# Ranking antibody variants against a CENP-V/GFA domain protein

The target was a bacterial CENP-V/GFA domain-containing protein, possibly a single domain of it. Its site lay mostly on strands, with a loop and a short helical stretch, and mixed hydrophobic with charged side chains.

Target sequence: MKTYKGSCHCQTVQFEIQTDFPELTTCDCSICLRKNALMVKVHESKLKILSGEESLTTYTFHTHTAKHYFCSICGIYPFHRKRVTPDHYGVNVYCLEGFDPTGIPVRATDGKGMA

Starting antibody Fv: VH: EVQLVQSGAEVKKPGESLKISCKGSGYDDNFGFIGWVRQMPGKGLEWMGDISMQFSVTTYSEKFKVQVTISADKSISTAYLQWSSLKASDTAMYYCARIEQLGGSVRARVLAYWGQGTLVTVSS VL: DIVMTQTPLSLSVTPGQPASISCRSSQSVVNIFGIIVLHWYLQKPGQSPQLLIYKVSNRASGVPDRFSGSGSGTDFTLKISRVEAEDVGVYYCSQYLNRRSTFGQGTKVEIK

Predicted structure:
């Protein structure tokens, strides 16, 4: 399991995750369609904010159970707290330095029902 | 199981350099933070700063950011606190601590595990 | 910097009696996740500090249930329901908002 560094575009929010990239996910809920993010699911113990925590903005909708985080300066979405498993985060893999999707299976998740 | 072992006591003269160490074990030391705390004789605790072990991302207390350098060597699981020119006012006990995010990784930071301390005495 | 102010700075307690320590922050210590980043540490005589209470009210592993934390806003309290001889030491409140931590002055607890 390797450690990867991630950031928003303006570099204000920096973070690290540990993962072996078992799979990547997409979601078809209304916000996921708009942010167009490819994500890796990580347990909360495997995500640490290195800097810029104070510049994150939280967005919620519908049932207000999932927590979506955006950089307040550049608007980039680095991760969200998952609704069904709130001890896990969906992390935008395109925020990760040196990310290569080659060989990683992609799974579409069902977000329409918010279940 | 989690252990932080600090380098031994130091007796130094003003103007000398010093680098003290904090070696961790019992956790994934490439994924986490080490903080440094000063305690002057008979005084309370003062947070000096912390460092990400994997990427060496540091944060300093404003009081200490020009007085010390915090660094890490992840290959040997060791964090360092360093002075280029010691002053008598640097005489203190220095603790390292592993920063854990108890109750969730991105939710709150806490100094969960502490080293035994390194006594630094600076006198002529 | 966020200033943490403890009262009292010293307590002398008869064994078996309760003790209460107040901590006030100069500003909010709530992070973006809605978590109050307020912790308590104990430094027993001749020892390194140890984590006692994290996130206001959660006891660290191995901490007896006679220790409890409470508070909201900028006002926080550590209580010891029945002080024992092993509870002697200096108690510090601390905040760790935005990768910058500060400690209170410490409260020395002694047995009468």
């Amino acid at each position: 399991m390797k450690t990867y560094k991630g950031s928003c575009h303006c570099q204000t929010v920096q973070f690290e995750i540990q993962t072996d990239f078992p799979e990547l996910t997409t979601c078809d809920c209304s916000i996921c369609l708009r942010k167009n993010a490819l994500m890796v699911k990580v347990h909360e113990s495997k995500l640490k904010i290195l800097s810029g925590e104070e510049s994150l903005t939280t967005y919620t909708f519908h049932t207000h159970t999932a927590k979506h985080y955006f950089c307040s300066i550049c608007g980039i979405y680095p991760f969200h707290r998952k609704r069904v498993t709130p001890d896990h985060y969906g992390v935008n893999v395109y925020c990760l330095e040196g990310f290569d999707p080659t060989g990683i299976p992609v799974r579409a998740t069902d977000g329409k029902g918010m279940a | 199981e989690v252990q932080l072992v600090q380098s031994g006591a130091e007796v130094k003269k003003p103007g000398e350099s010093l680098k003290i160490s904090c070696k961790g074990s019992g956790y994934d030391d490439n994924f986490g933070f080490i903080g440094w705390v000063r305690q002057m004789p008979g005084k309370g605790l003062e947070w000096m700063g912390d460092i990400s072990m994997q990427f060496s991302v540091t944060t300093y207390s404003e009081k200490f950011k020009v007085q010390v350098t915090i660094s890490a060597d992840k290959s040997i699981s060791t964090a360092y606190l360093q002075w280029s020119s010691l002053k008598a006012s640097d005489t203190a006990m220095y603790y390292c601590a592993r920063i854990e995010q108890l109750g969730g990784s991105v939710r709150a930071r806490v100094l969960a595990y502490w080293g035994q301390g390194t006594l630094v005495t600076v006198s002529s | 910097d966020i200033v943490m102010t403890q009262t009292p700075l010293s307590l002398s307690v008869t064994p078996g009696q309760p003790a209460s320590i107040s901590c006030r922050s100069s500003q909010s210590v709530v992070n973006i996740f809605g978590i109050i980043v307020l912790h308590w540490y104990l430094q027993k005589p001749g020892q390194s500090p140890q984590l006692l209470i994290y996130k206001v009210s959660n006891r660290a592993s191995g901490v007896p249930d006679r220790f409890s934390g409470s508070g909201s806003g900028t006002d926080f309290t550590l209580k010891i329901s029945r002080v024992e001889a092993e509870d002697v030491g200096v108690y510090y409140c601390s905040q760790y908002l935005n990768r910058r931590s500060t400690f209170g002055q410490g409260t020395k607890v002694e047995i009468k």

All structures and binding outcomes here were computed by a model, not measured. The best design so far served as the template for each mutant. Binder residues are marked VH or VL, and numbering is sequential along each chain.

## Mutant 1

VH phenylalanine 31 was changed to glutamine, and VH phenylalanine 33 to histidine. The first ring had rested against target Thr3, Glu16, Ile17, Gln18, Lys46 and Lys48, the second against Lys48 and Leu50.

The pair yielded a binder predicted to grip far less firmly than the template. It could not be placed reliably, but polar replacements probably sacrificed the broad packing of one or both rings.

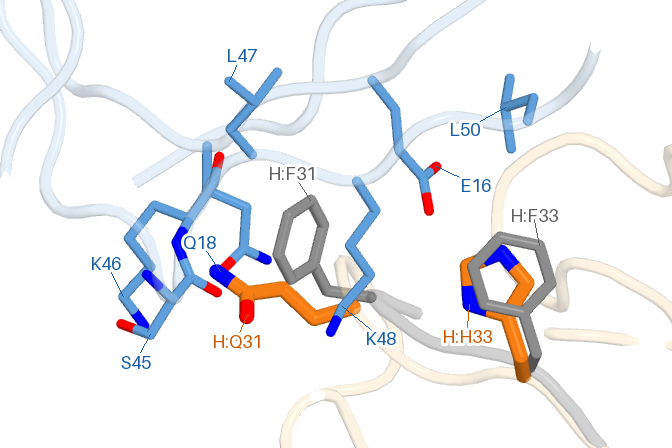
VH Gln31 and His33, overlaid on the template pose near target Glu16, Lys48 and Leu50, with old side chains gray, new ones orange and target residues blue. Here and below, any dashes link polar atoms that lie close in one sampled model; the text goes by what most predictions agree on, which may be fewer bonds.

## Mutant 2

This mutant took VH phenylalanine 55 to tyrosine and VH glycine 103 to serine. The phenylalanine had covered target Thr3, Tyr4, Lys5 and Glu16, while the glycine had grazed Glu44.

The variant lost much of its predicted affinity. With no dependable model of the complex, neither mutation could be singled out.

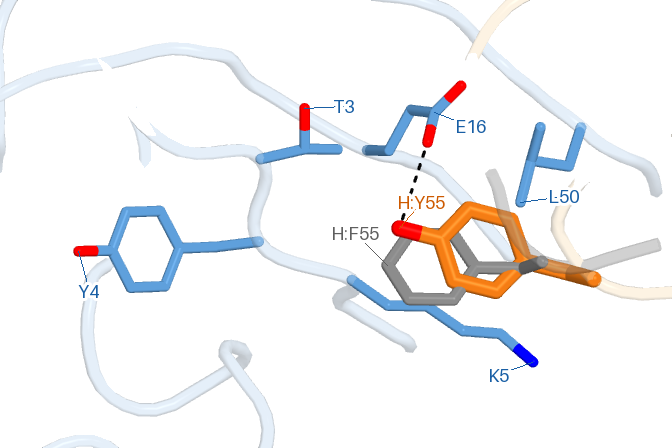
VH phenylalanine 55 to tyrosine, beside target Thr3, Tyr4 and Lys5.

## Mutant 3

The mutations were VH glutamine 54 to leucine, VH arginine 107 to glutamate and VL asparagine 31 to lysine. On the target, the glutamine had touched Thr3, the arginine had formed a salt bridge with Glu44 near Arg81, and the asparagine had brushed Glu53.

When these were introduced, the modelled complex was far weaker and its geometry uncertain. The new glutamate may have repelled target Glu44, though that change was not tested alone.

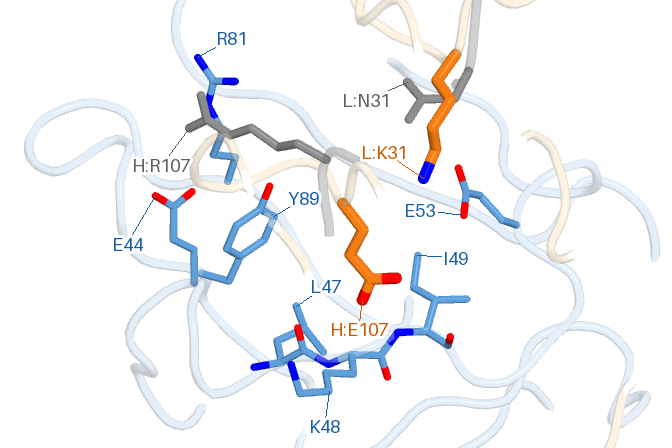
VH Glu107 and VL Lys31, overlaid on the template pose near target Glu44, Glu53 and Arg81.

## Mutant 4

VH phenylalanine 33 went to tyrosine, VH glycine 104 to lysine and VL phenylalanine 33 to isoleucine. The VH ring had contacted target Lys48 and Leu50, the glycine had skimmed Glu44, and the VL ring had met Ile49, Glu53 and Tyr69.

Together they made for a far worse predicted binder. No trustworthy pose emerged to explain why.

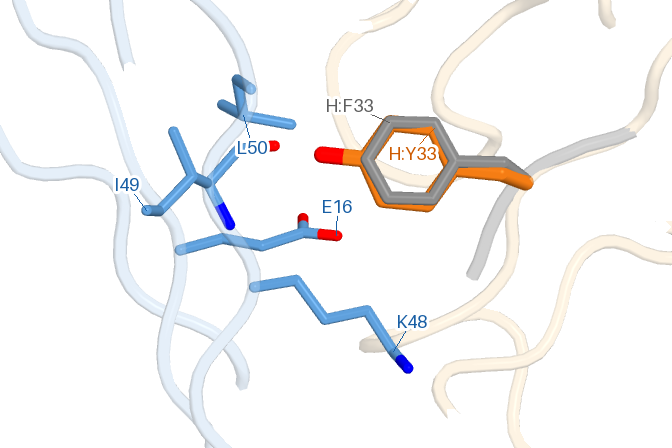
VH phenylalanine 33 to tyrosine, overlaid on the template pose near target Lys48 and Leu50.

## Mutant 5

VH valine 106 was changed to isoleucine, and VL phenylalanine 33 to aspartate. The valine had sat against target Leu47 and Ile49, the phenylalanine against Ile49, Glu53 and Tyr69.

The resulting binder was predicted to grip more firmly and became the template. VH Ile106 additionally reached target Glu44, Phe79 and Tyr89, suggesting that it filled a largely hydrophobic patch better. VL Asp33 hydrogen-bonded to target Tyr69 and, through its backbone, Lys67, so either mutation could have helped. Nearby, VH Arg107 lost its salt bridge but also moved away from the like charge of target Arg81.

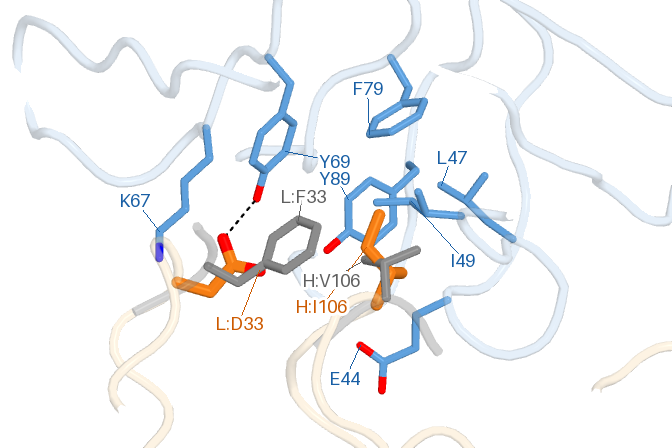
The mutations to VH Ile106 and VL Asp33, with target Ile49, Lys67, Tyr69, Phe79 and Tyr89.

## Mutant 6

This mutant took VH glycine 32 to tyrosine and VH glycine 103 to proline. The former had made only glancing contact with target Glu16 and Lys48, the latter with Glu44.

The variant gained greatly in predicted affinity and was carried forward. Contacts did not explain this: the tyrosine merely brushed target Lys48 and the proline Glu44. Replacing flexible glycines may have steadied one or both loops in their bound shape.

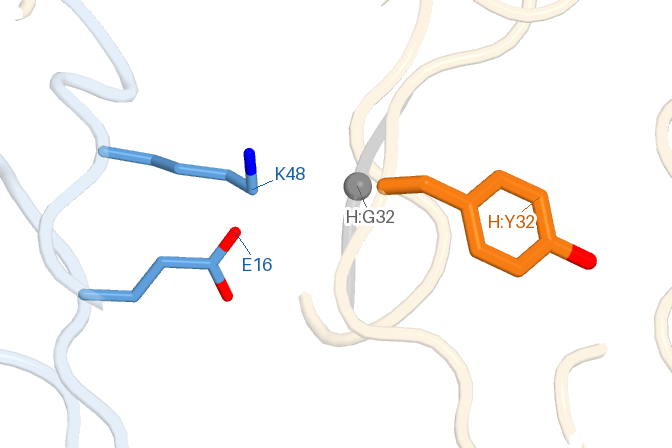
VH glycine 32 to tyrosine, near target Glu16 and Lys48.

## Mutant 7

VH aspartate 29 went to isoleucine, and VH serine 52 to threonine. The aspartate had hydrogen-bonded to target Gln18, while the serine had scarcely reached Glu16 and Leu50.

With both introduced, the computed complex was weaker, and the template stayed. VH Thr52 leaned on target Leu50, but VH Ile29 found no lasting partner. Leaving a hydrophobic side chain unpaired may have been costly, even though VH Asp28 took over the bond to target Gln18.

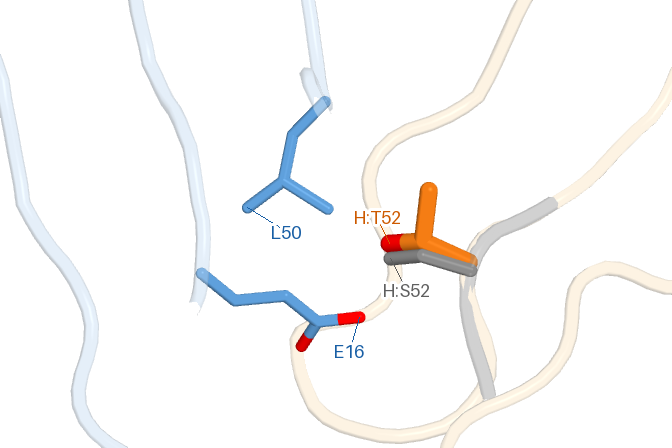
VH serine 52 to threonine, near target Glu16 and Leu50.

## Mutant 8

The mutations were VH valine 57 to leucine and VH glycine 104 to tryptophan. The valine had touched target Leu50, and the glycine's backbone had hydrogen-bonded to Glu44.

These made for a worse predicted binder. Both contacts survived, and the tryptophan added packing against target Pro86 and Asp87. Its bulk perhaps strained the loop, since VH Ile106 lost contact with target Glu44.

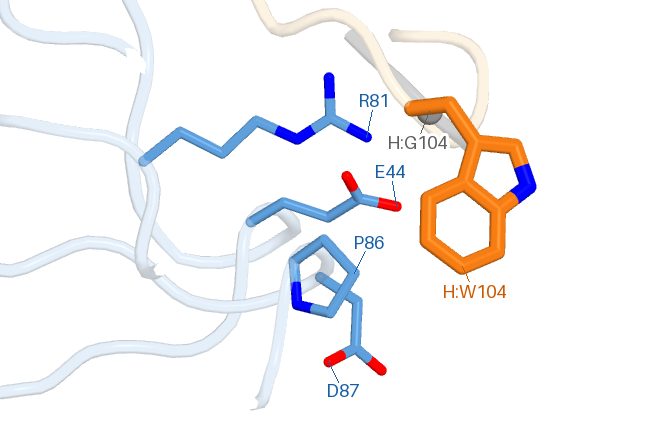
VH glycine 104 to tryptophan, among target Glu44, Arg81, Pro86 and Asp87.

## Mutant 9

VH phenylalanine 31 was changed to glutamate, and VH arginine 109 to tyrosine. The ring had covered the patch around target Ile17, and the arginine had paired with Glu53.

This yielded a binder expected to grip far less firmly. VH Glu31 hydrogen-bonded to target Thr3 but covered less of the patch and approached the negative Glu16, while VH Tyr109 could not keep the salt bridge. Lost packing and charge repulsion were plausible causes.

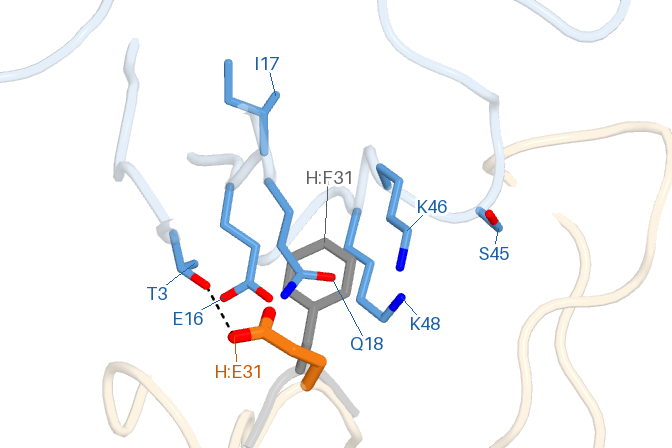
VH phenylalanine 31 to glutamate, beside target Thr3, Glu16 and Gln18.

## Mutant 10

This mutant took VH valine 57 to isoleucine and VL asparagine 98 to serine. The valine had rested on target Leu50, and the asparagine had just reached Glu53.

The variant roughly kept its predicted affinity, leaving the template in place. Each replacement reproduced its predecessor's contact, suggesting room for conservative changes at these positions.

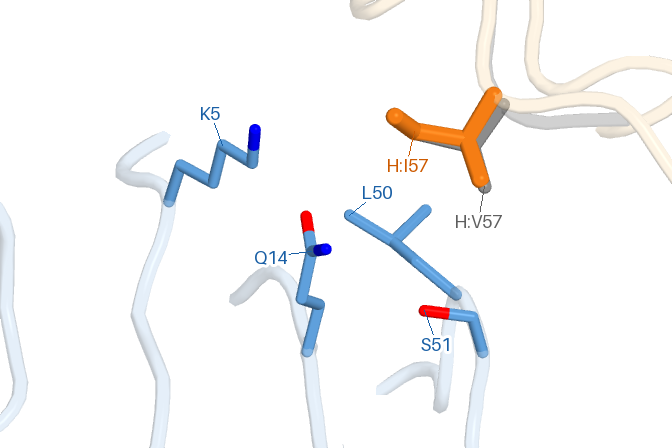
VH valine 57 to isoleucine, near target Leu50 and Ser51.

## Mutant 11

VH phenylalanine 55 went to tyrosine, and VL aspartate 33 to glutamate. The ring had spanned target Thr3 to Lys5, Glu16 and Leu50. The aspartate had bonded to Tyr69 and held Lys67 through a salt bridge and a backbone hydrogen bond.

When these were introduced, the modelled complex was about as tight, and neither was retained. VH Tyr55 added hydrogen bonds to the target backbone at Thr3 and Lys5, whereas VL Glu33 released target Lys67. The effects may have cancelled, or both been small. Tolerance of this tyrosine cast suspicion on VH Ser103 in mutant 2.

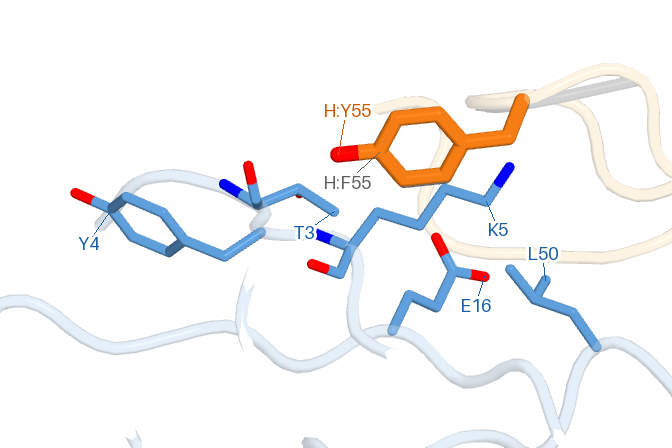
VH phenylalanine 55 to tyrosine, with target Thr3, Lys5 and Leu50.

## Mutant 12

The mutations were VH aspartate 29 to tyrosine, VH phenylalanine 31 to methionine and VL aspartate 33 to asparagine. The old residues had engaged, respectively, target Gln18, the patch around Ile17, and Lys67 with Tyr69.

The trio made for a much poorer predicted binder, with no reliable pose. Every mutant lacking VH Phe31 had fared badly, suggesting that the ring mattered, although it was never replaced alone.

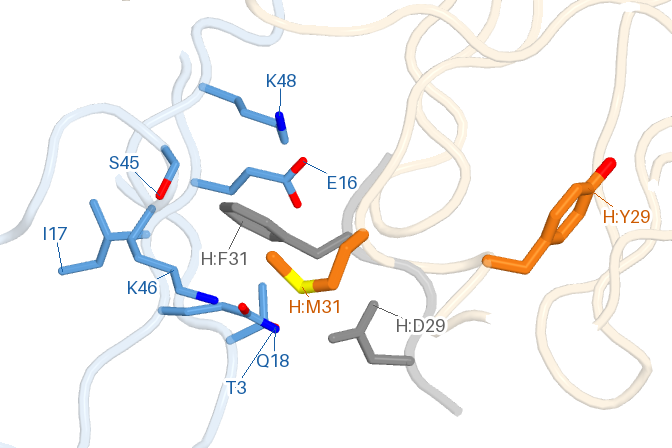
VH Tyr29 and Met31, overlaid on the template pose near target Glu16, Ile17 and Gln18.

## Mutant 13

VH arginine 107 was changed to phenylalanine, VH arginine 109 to histidine and VL isoleucine 32 to arginine. The first arginine had hydrogen-bonded to the backbone of target Glu53, the second had paired with its charge, and the isoleucine had touched Thr58.

This yielded a binder predicted to grip more firmly, which became the template. VH Phe107 settled against target Ile49, Glu53, Leu56 and Tyr69, a mostly hydrophobic surface that probably suited a ring. VL Arg32 hydrogen-bonded to target Thr58 and the backbone of Glu53 and Leu56. VH His109 made no persistent contact.

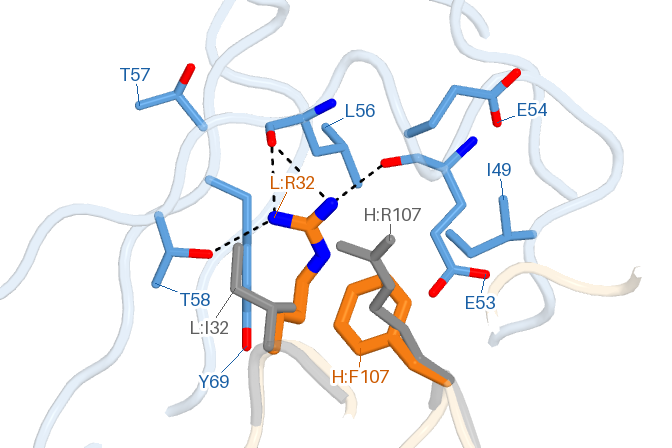
The mutations to VH Phe107 and VL Arg32, with target Ile49, Glu53, Leu56 and Tyr69.

## Mutant 14

VH alanine 112 went to leucine, and VL arginine 32 back to isoleucine. The alanine had lacked any stable target contact, while the arginine had bonded to target Glu53, Leu56 and Thr58.

The variant kept about the same predicted affinity and was not adopted. VH Leu112 stayed unengaged, and VL Ile32 lay against target Leu56, Thr57, Thr58 and Tyr69. Packing apparently substituted for hydrogen bonds, hinting that the preceding gain owed more to its VH mutations.

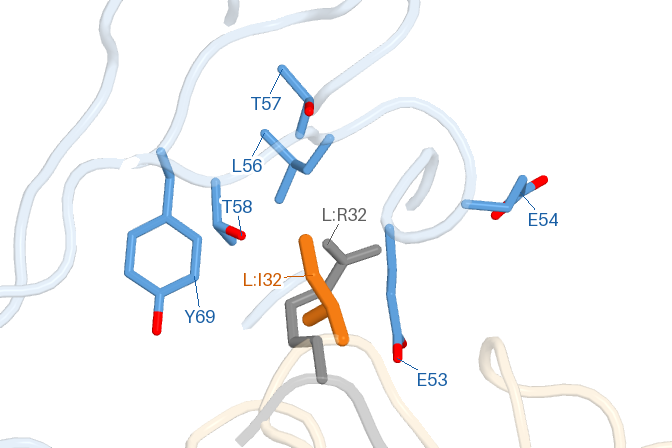
VL arginine 32 to isoleucine, beside target Leu56, Thr58 and Tyr69.

## What the predictions favored

Mutant 13 was the best design, with predicted binding far above the start. It carried the mutations to VH Tyr32, Pro103, Ile106, Phe107 and His109, and to VL Arg32 and Asp33.

Final sequence: VH: EVQLVQSGAEVKKPGESLKISCKGSGYDDNFYFIGWVRQMPGKGLEWMGDISMQFSVTTYSEKFKVQVTISADKSISTAYLQWSSLKASDTAMYYCARIEQLPGSIFAHVLAYWGQGTLVTVSS VL: DIVMTQTPLSLSVTPGQPASISCRSSQSVVNRDGIIVLHWYLQKPGQSPQLLIYKVSNRASGVPDRFSGSGSGTDFTLKISRVEAEDVGVYYCSQYLNRRSTFGQGTKVEIK

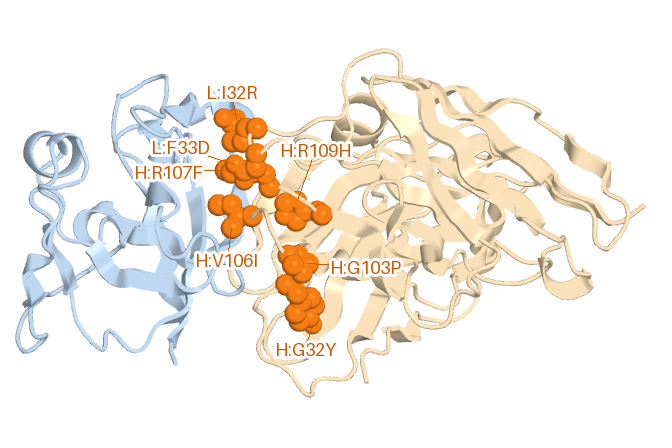
The final complex, with the target pale blue, the binder pale orange and side chains differing from the start as orange spheres.

The predictions favored aromatic rings at VH 31, 33 and 55 across the target's strands, and substantial hydrophobic side chains at VH 106 and 107 around target Ile49. Aspartate at VL 33 suited target Lys67 and Tyr69, as aspartate at VH 29 suited target Gln18, while VL 32 accepted arginine or isoleucine. VH Tyr32 and Pro103 were strongly favored as a pair, despite scarcely touching the target.

Because mutations always came in groups, the warnings were tentative: the predictions argued against replacing VH Phe31, placing negative charge beside target Glu16 or Glu44, and adding bulk at VH Gly104.